Engineer: How does a nanobody cover a surface where greasy side chains lie among charged groups and backbone that needs hydrogen-bond partners? That is the problem posed by this site on the DUF2007 domain-containing protein from Arachidicoccus soli.

The target sequence is: MKDMNNWKIVFNSSIPFEINFVKNYLASEGIETLLQNELTSQIFGNLAVNAKLLVKEEDLEQATKILIEKGYIKN

The starting nanobody is: QVQLVESGGGSVQAGGSLRLSCAASGTTSSKYNMGWFRQAPGKEREGVAALFVRAGDIYYADSVKGRFTVSLDNAKNTVYLQMNSLKPEDTALYYCAAWEPPSIDGGLNGRKMYWGQGTQVTVSA

Structure prediction before any mutation:
């Protein structure tokens, strides 16, 4: 049986608009993403959605590099 | 330790303008993304406008596009929110926030967000 591509987390945020900016930037660079939303304990006294942005394993190194270069992740 | 102090809230009639200020201390503005959130009674806190300082991007919520402008004065470590054409639905407690981009070394989670105490904006019909 051929293994499917593994998905790895490249970015994680409880700030929804931050996830969207990162997702859209990766898409503009030709990198496919998968968005996972999770309910998390609140820092603000309300339920929060924690969004995880995943890329295929073969794209992880490139995605991380371009996010650092753009300034969404620091090295 | 980052500290954020908001000012500029108040009451205005619909169609009016307000300018919020948020002075940051204990850091340089170039290390942080900065922005404004709001919470109306009975609603969840929502993002209003933000500057991704290193990335150079600016976020606006759809409900405020074309009416609100966020800006940063690096010399004063102060972020502003110019609010024009205010509507009653803009009534909320407005918070300034600052947060770092995550680090690659497993710091993608658990980033610290710094919050001000909030400033009330009330818009009457």
């Amino acid at each position: 049986m051929k293994d499917m591509n593994n998905w790895k987390i490249v970015f994680n945020s409880s700030i929804p608009f931050e996830i969207n900016f990162v997702k859209n930037y990766l898409a503009s660079e030709g990198i496919e993403t998968l968005l996972q939303n999770e309910l998390t304990s609140q820092i603000f006294g309300n339920l929060a959605v924690n969004a995880k942005l995943l890329v295929k394993e073969e794209d992880l190194e490139q995605a991380t590099k371009i996010l650092i270069e753009k300034g969404y992740i620091k090295n | 330790q980052v500290q954020l102090v908001e000012s500029g809230g108040g009451s205005v009639q619909a169609g009016g303008s307000l300018r919020l200020s948020c002075a940051a201390s204990g850091t340089t503005s170039s290390k942080y993304n900065m922005g404004w959130f709001r919470q109306a009674p009975g609603k969840e806190r929502e993002g209003v406008a933000a500057l991704f300082v290193r990335a150079g991007d600016i976020y606006y919520a759809d409900s405020v596009k074309g009416r609100f402008t966020v800006s940063l004065d690096n010399a004063k470590n102060t972020v502003y929110l110019q609010m024009n054409s205010l509507k009653p639905e803009d009534t909320a407690l407005y918070y300034c926030a600052a947060w770092e981009p995550p680090s690659i070394d497993g710091g993608l989670n658990g980033r610290k967000m710094y919050w001000g105490q909030g400033t009330q904006v009330t818009v009457s019909a």

Numbering runs sequentially along each chain, without an antibody numbering scheme. Where does the binder sit?

Analyst: The structures and binding effects are all predictions, so they may be mistaken. The binder's CDR2 lies over the target's helical Phe17 and Phe21 and reaches Lys70 through Tyr72. CDR3 spans the target strand around Phe11 and the C-terminal loop around Lys74. Each variant is compared with the parent sequence, meaning the best design up to that point.

Engineer: What does P102L do in CDR3?

Analyst: It ranks better and becomes the parent sequence. Pro102 rests against the target's Phe11 and shares a backbone hydrogen bond with Lys74. Leucine keeps these, reaches Ile73 and adds a backbone bond to Tyr72. Elsewhere, the binder's Leu108 meets target Ile9, while its Asn109 loses a hydrogen bond to target Asn12. Leucine probably helps by covering more nonpolar surface and supplying the backbone NH that proline lacks.

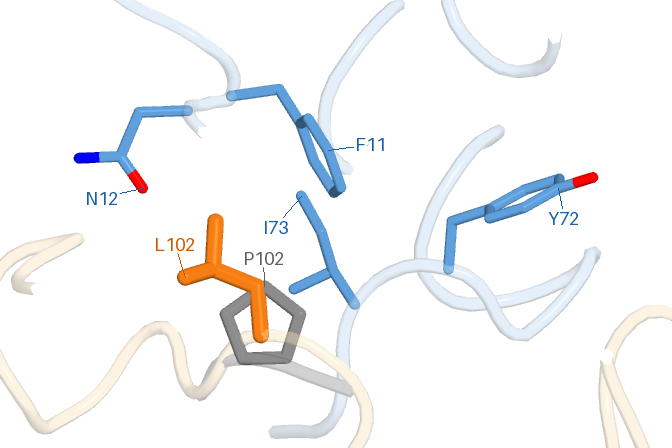
P102L beside target Phe11, Tyr72 and Ile73, with the old side chain gray, the new one orange and target residues blue. In every panel, a dashed line is a polar contact in that particular model; the description keeps to bonds found in a majority of the models.

Engineer: And Y59K, in CDR2?

Analyst: That is a large predicted loss, so tyrosine stays. Tyr59 lies against the target's Phe17 and Phe21, whereas lysine reaches only Phe21. The binder's Phe52 and Trp99 also lose target Phe17, and its Ala55 loses a hydrogen bond to target Lys70. Despite new contacts elsewhere, a flexible, charged chain appears to be a poor replacement for a ring in this aromatic cluster.

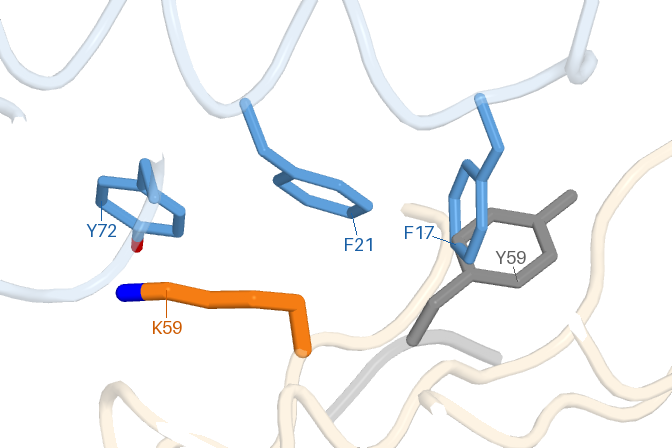
Y59K with target Phe17, Phe21 and Tyr72.

Engineer: How do P101W and S103A fare together in CDR3?

Analyst: They rank far worse and are dropped. Pro101 only grazes the target's C-terminal loop, while tryptophan leans on its Lys74. Alanine touches that lysine just as Ser103 does. Farther away, the salt bridge from binder Asp57 to target Lys70 disappears. The bulky ring may shift the fit, but the effects of the substitutions cannot be separated.

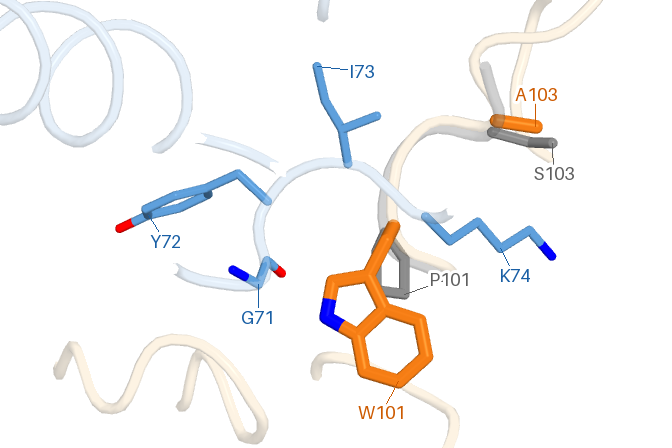
P101W and S103A with target Gly71 through Lys74.

Engineer: What about G107V, farther along CDR3?

Analyst: Predicted binding is improved, and this is the new parent sequence. Gly107 has no lasting contact, but valine settles against Ile9 and Val10 on the target strand. Binder Leu102 also reaches target Asn12. Covering those nonpolar side chains plausibly outweighs the loss of binder Ala55's contact with target Gly71 and binder Ile104's backbone bond to target Lys74.

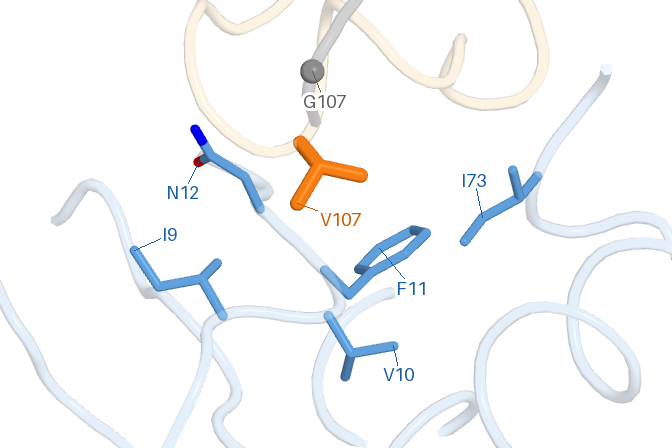
G107V near target Ile9, Val10 and Phe11, with the old binder laid onto the new pose.

Engineer: Suppose CDR3 takes both E100W and R111L.

Analyst: The pair is computed to be strongly unfavorable and is not kept. Glu100 forms a salt bridge with target Lys74, which tryptophan hardly reaches. Arg111 forms a salt bridge with target Glu18 and a hydrogen bond to Ser13; leucine merely touches Ser13 and Ile15. Binder Leu102 also loses target Phe11. Removing complementary charges is a likely cost, though each substitution's share is unknown.

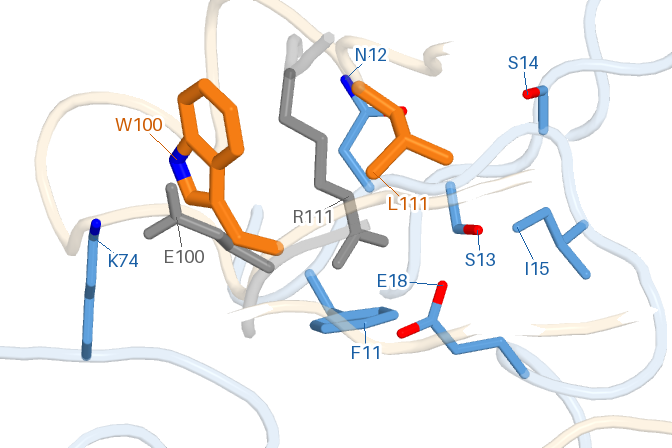
E100W and R111L with target Ser13, Ile15, Glu18 and Lys74.

Engineer: What happens with P101T and L108G in the same loop?

Analyst: They give a predicted gain, and both enter the parent sequence. Threonine lies against the target's Tyr72, Ile73 and Lys74, which proline only brushes. Glycine gives up Leu108's contact with target Ile9, but its backbone hydrogen-bonds to Asn12 and Asn50. Binder Leu102 loses its backbone bond to target Tyr72, so that bond seems dispensable. Closer fit at position 101, backbone freedom at 108, or both could explain the result.

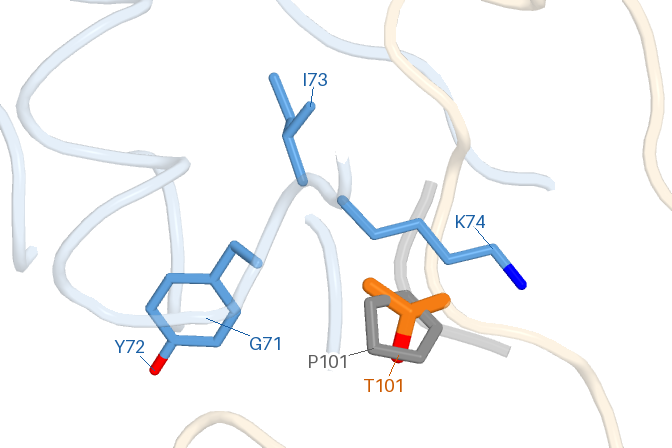
The P101T substitution with target Gly71 through Lys74.

Engineer: Does N109D in CDR3 make a difference?

Analyst: Predicted binding is essentially unchanged, so asparagine stays. Either residue hydrogen-bonds to target Asn12 through its backbone, which probably explains why the side chain matters so little.

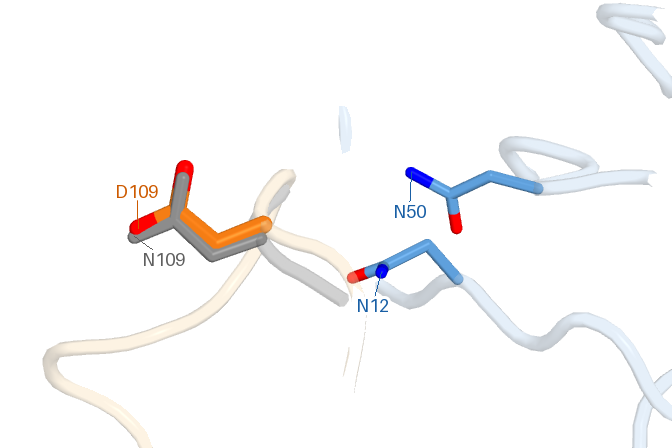
N109D with target Asn12 and Asn50.

Engineer: How about S103Y with R111K, both in CDR3?

Analyst: That variant ranks much worse and is set aside. Ser103 touches target Lys74; tyrosine instead meets Thr64 and makes a backbone bond with Lys74. Lys111 preserves the salt bridge to target Glu18 and touches Ser13, but lacks arginine's hydrogen bond to the Asn12 backbone. Binder Ile104 also loses target Asn75. Arginine's broad, hydrogen-bonding tip may matter beyond its charge, although the added tyrosine could equally be responsible.

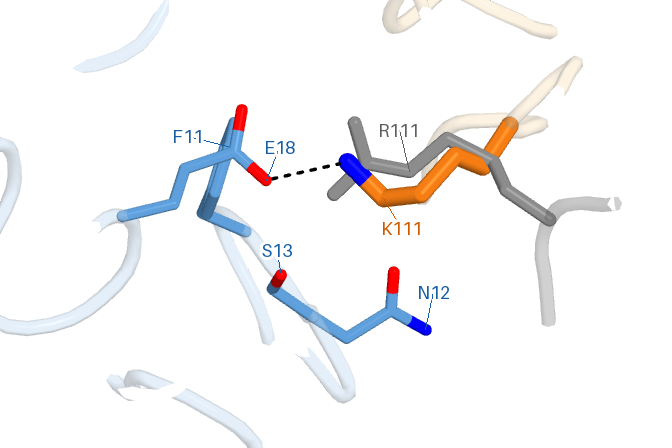
The R111K substitution with target Asn12, Ser13 and Glu18.

Engineer: What comes of G110E, also in CDR3?

Analyst: It ranks about level with the parent sequence, which stands. Gly110 skims the target's Asn12 and Asn50, and glutamate makes fuller contact with Asn50. It finds no salt bridge or hydrogen bond, so the extra contact may be worth little.

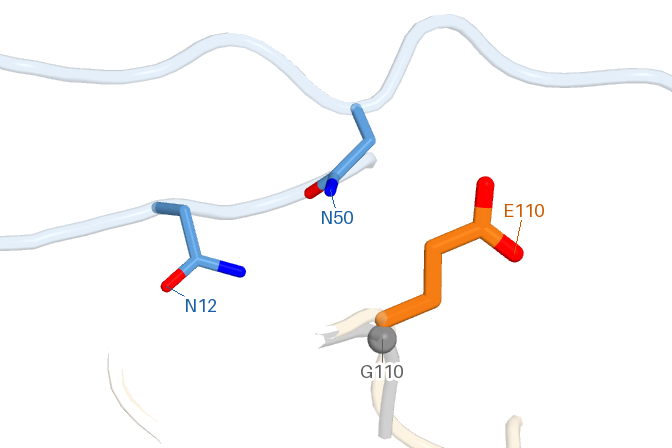
G110E with target Asn12 and Asn50.

Engineer: And A55G in CDR2, combined with T101N in CDR3?

Analyst: Predicted binding is sharply reduced, and neither is retained. Glycine keeps Ala55's backbone bond to target Lys70 but loses its close fit against Lys70, Gly71 and Tyr72. Asparagine exchanges Thr101's contacts along target Tyr72 through Lys74 for a hydrogen bond to the Gly71 backbone. Both remove a methyl group near the same target segment, suggesting that snug contact matters there, though neither can be blamed alone.

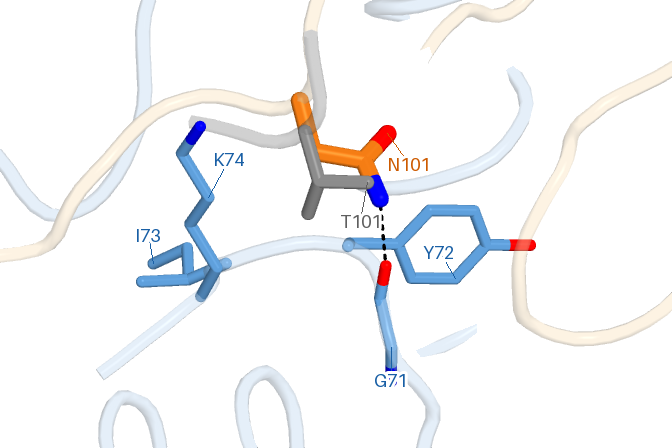
The T101N substitution with target Gly71 through Lys74.

Engineer: What does G106Y do in CDR3?

Analyst: It is computed to be neutral and is not adopted. Tyrosine, like glycine, makes only glancing contact with target Asn12. The ring seems to have room but nothing useful to cover.

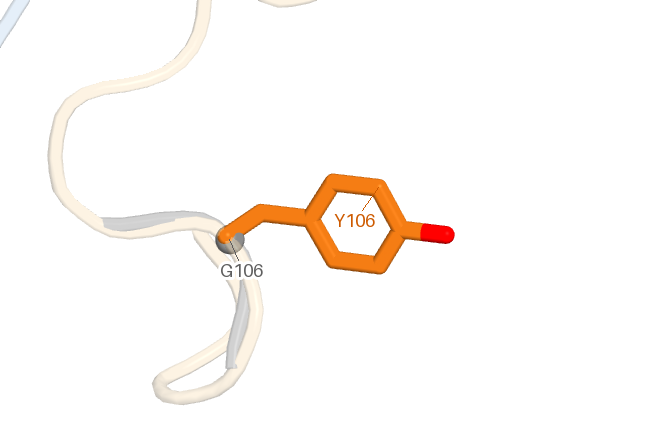
G106Y, with no target residue close enough to be drawn.

Engineer: Back at position 109, what about N109E?

Analyst: The ranking is about the same, and asparagine remains. The binder's backbone bond to target Asn12 persists with glutamate, as it does with aspartate. Neither negative charge nor extra length appears to matter here.

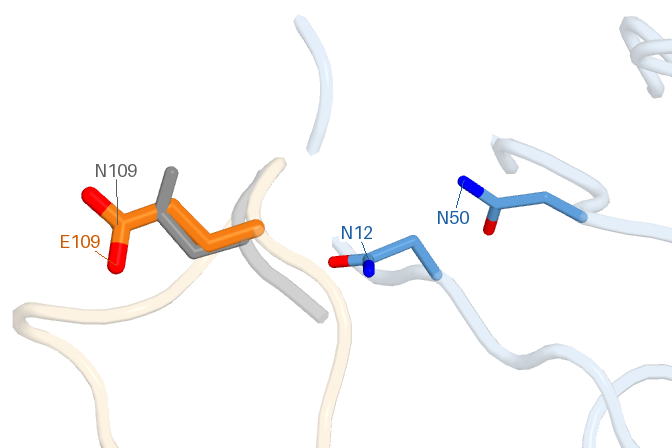
N109E with target Asn12 and Asn50.

Engineer: How does I58M in CDR2 compare?

Analyst: There is no clear predicted gain or loss, so isoleucine stays. Both side chains sit at the margin of target Phe21, presumably too peripheral for their shapes to count.

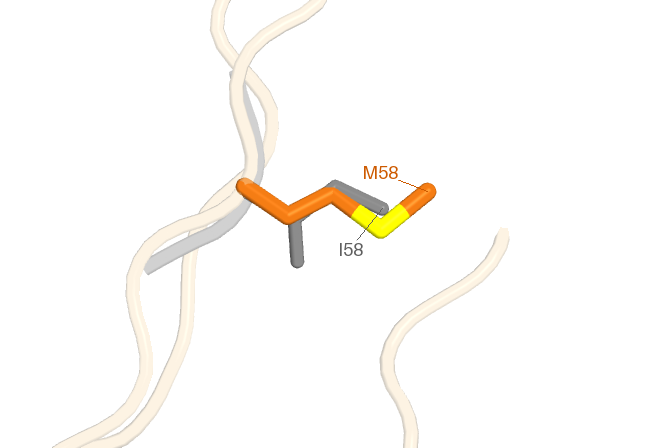
I58M, with no target residue near enough to show.

Engineer: And G106P in CDR3?

Analyst: It is computed to be unfavorable, and glycine is kept. Proline loses the faint contact with target Asn12, and its neighbors suffer too. Binder Val107 leaves target Val10, while binder Gly108 and Asn109 lose their backbone bonds to target Asn12. Since tyrosine is tolerated here, the likely problem is proline's restriction of the backbone rather than size.

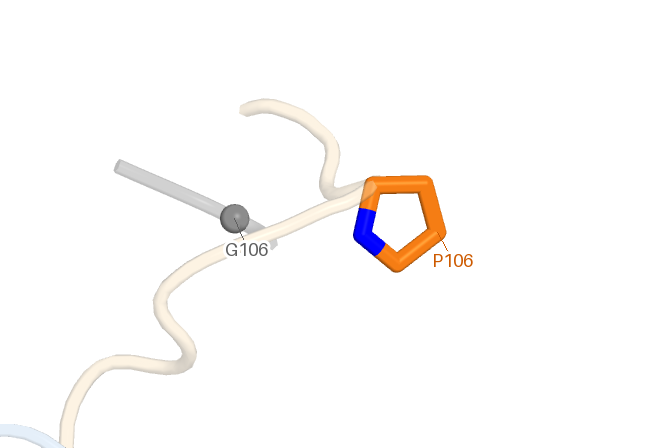
G106P, with the old binder laid onto the new pose and no target residue close enough to be drawn.

Engineer: What is the result of L102W with G108S, both in CDR3?

Analyst: A large predicted loss, leaving the parent sequence in place. Tryptophan keeps leucine's contacts and adds the target's Val10, Asn12 and Ile73. Serine, however, loses Gly108's backbone bonds to target Asn12 and Asn50. Binder Glu100 also loses its salt bridge to target Lys74, and binder Thr101 leaves target Tyr72. Either substitution might distort the loop.

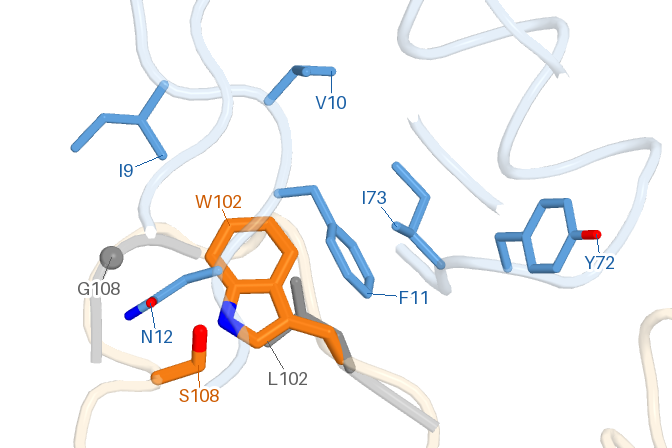
L102W and G108S with target Val10, Phe11, Asn12 and Ile73.

Engineer: How does V107Y fare in that loop?

Analyst: It ranks worse, so valine stays. Tyrosine retains the target's Ile9 and Val10, reaches Ile73 and hydrogen-bonds to the Val10 backbone, while binder Ser103 loses target Lys74. These contacts do not readily explain the decline. With valine ahead of both glycine and tyrosine, a compact nonpolar group seems the best fit.

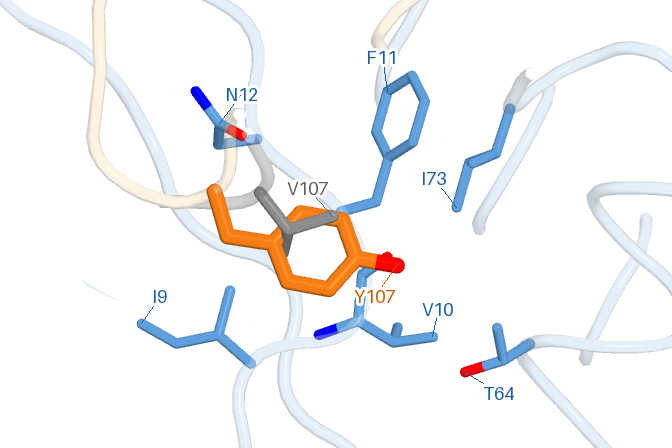
V107Y with target Ile9, Val10 and Ile73.

Engineer: What about E100D in CDR3?

Analyst: Predicted binding is about unchanged, and glutamate is retained. The shorter aspartate still forms the salt bridge to target Lys74. Binder Lys31 now lies near that same positive charge, without an evident net penalty. Either acid appears adequate.

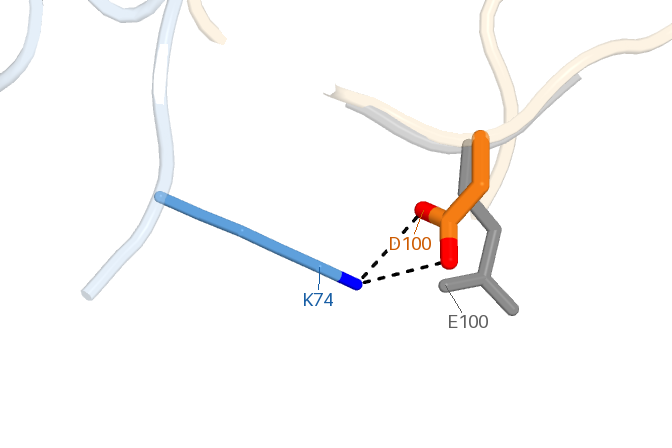
E100D with target Lys74.

Engineer: And L102F on its own?

Analyst: It is computed to be very unfavorable, so leucine stays. Phenylalanine keeps the contact with target Phe11 and the backbone bond to Lys74, adding Asn12 and Ile73. Yet binder Val107 loses target Val10, and binder Arg54 loses target Lys74. A rigid ring may displace its neighbors where leucine fits. That would also be consistent with the tryptophan variant, despite its accompanying substitution.

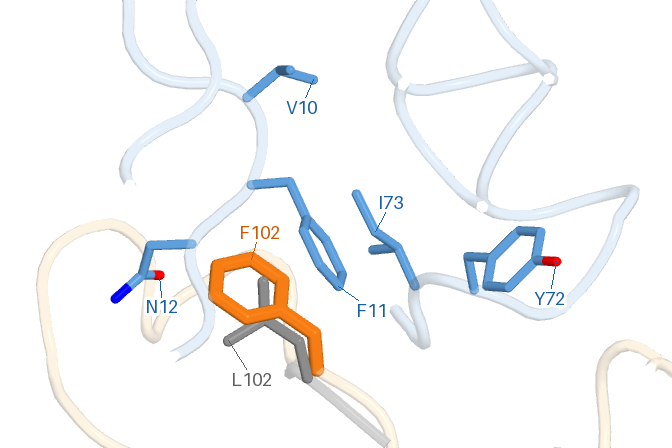
L102F with target Val10, Phe11, Asn12 and Ile73.

Engineer: Which design comes out best overall?

Analyst: The one carrying P101T, L102 from P102L, G107V and L108G. It ranks far better than the start, and its interface is predicted with confidence.

Its sequence is: QVQLVESGGGSVQAGGSLRLSCAASGTTSSKYNMGWFRQAPGKEREGVAALFVRAGDIYYADSVKGRFTVSLDNAKNTVYLQMNSLKPEDTALYYCAAWETLSIDGVGNGRKMYWGQGTQVTVSA

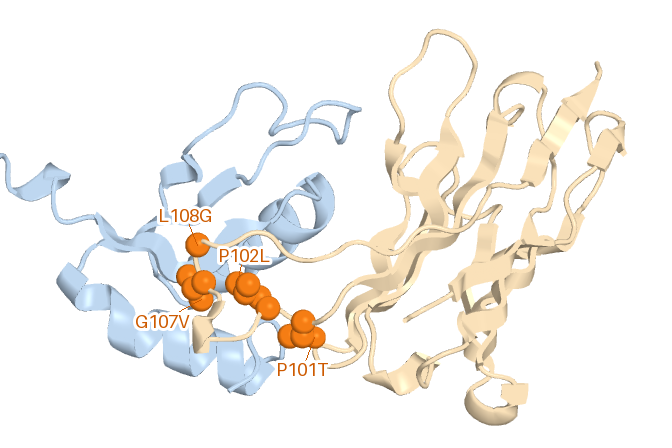
The final complex, with the target pale blue, the binder pale orange and side chains that differ from the start as orange spheres.

Engineer: What does this target want from a binder?

Analyst: The predictions favor aromatic cover for the target's Phe17 and Phe21. Binder Tyr59 has the direct evidence, with Phe52 and Trp99 in the same modelled cluster. Along the target strand they favor moderate aliphatic side chains, with binder Leu102 against Phe11 and binder Val107 against Ile9 and Val10.

They also favor Thr101 and Gly108 as a pair in the binder, threonine lining the target's C-terminal loop and glycine offering its backbone to the target's Asn12 and Asn50. Binder Ala55, Arg111 and an acid at 100 are worth keeping to meet target Tyr72, Glu18 and Lys74 respectively, though their removal is seen only in combined substitutions. Binder positions 58, 109 and 110 tolerate the changes tried.

The predictions argue against lysine at binder position 59, proline at 106 and aromatic rings at 102 or 107, where touching more of the target does not bring better predicted binding.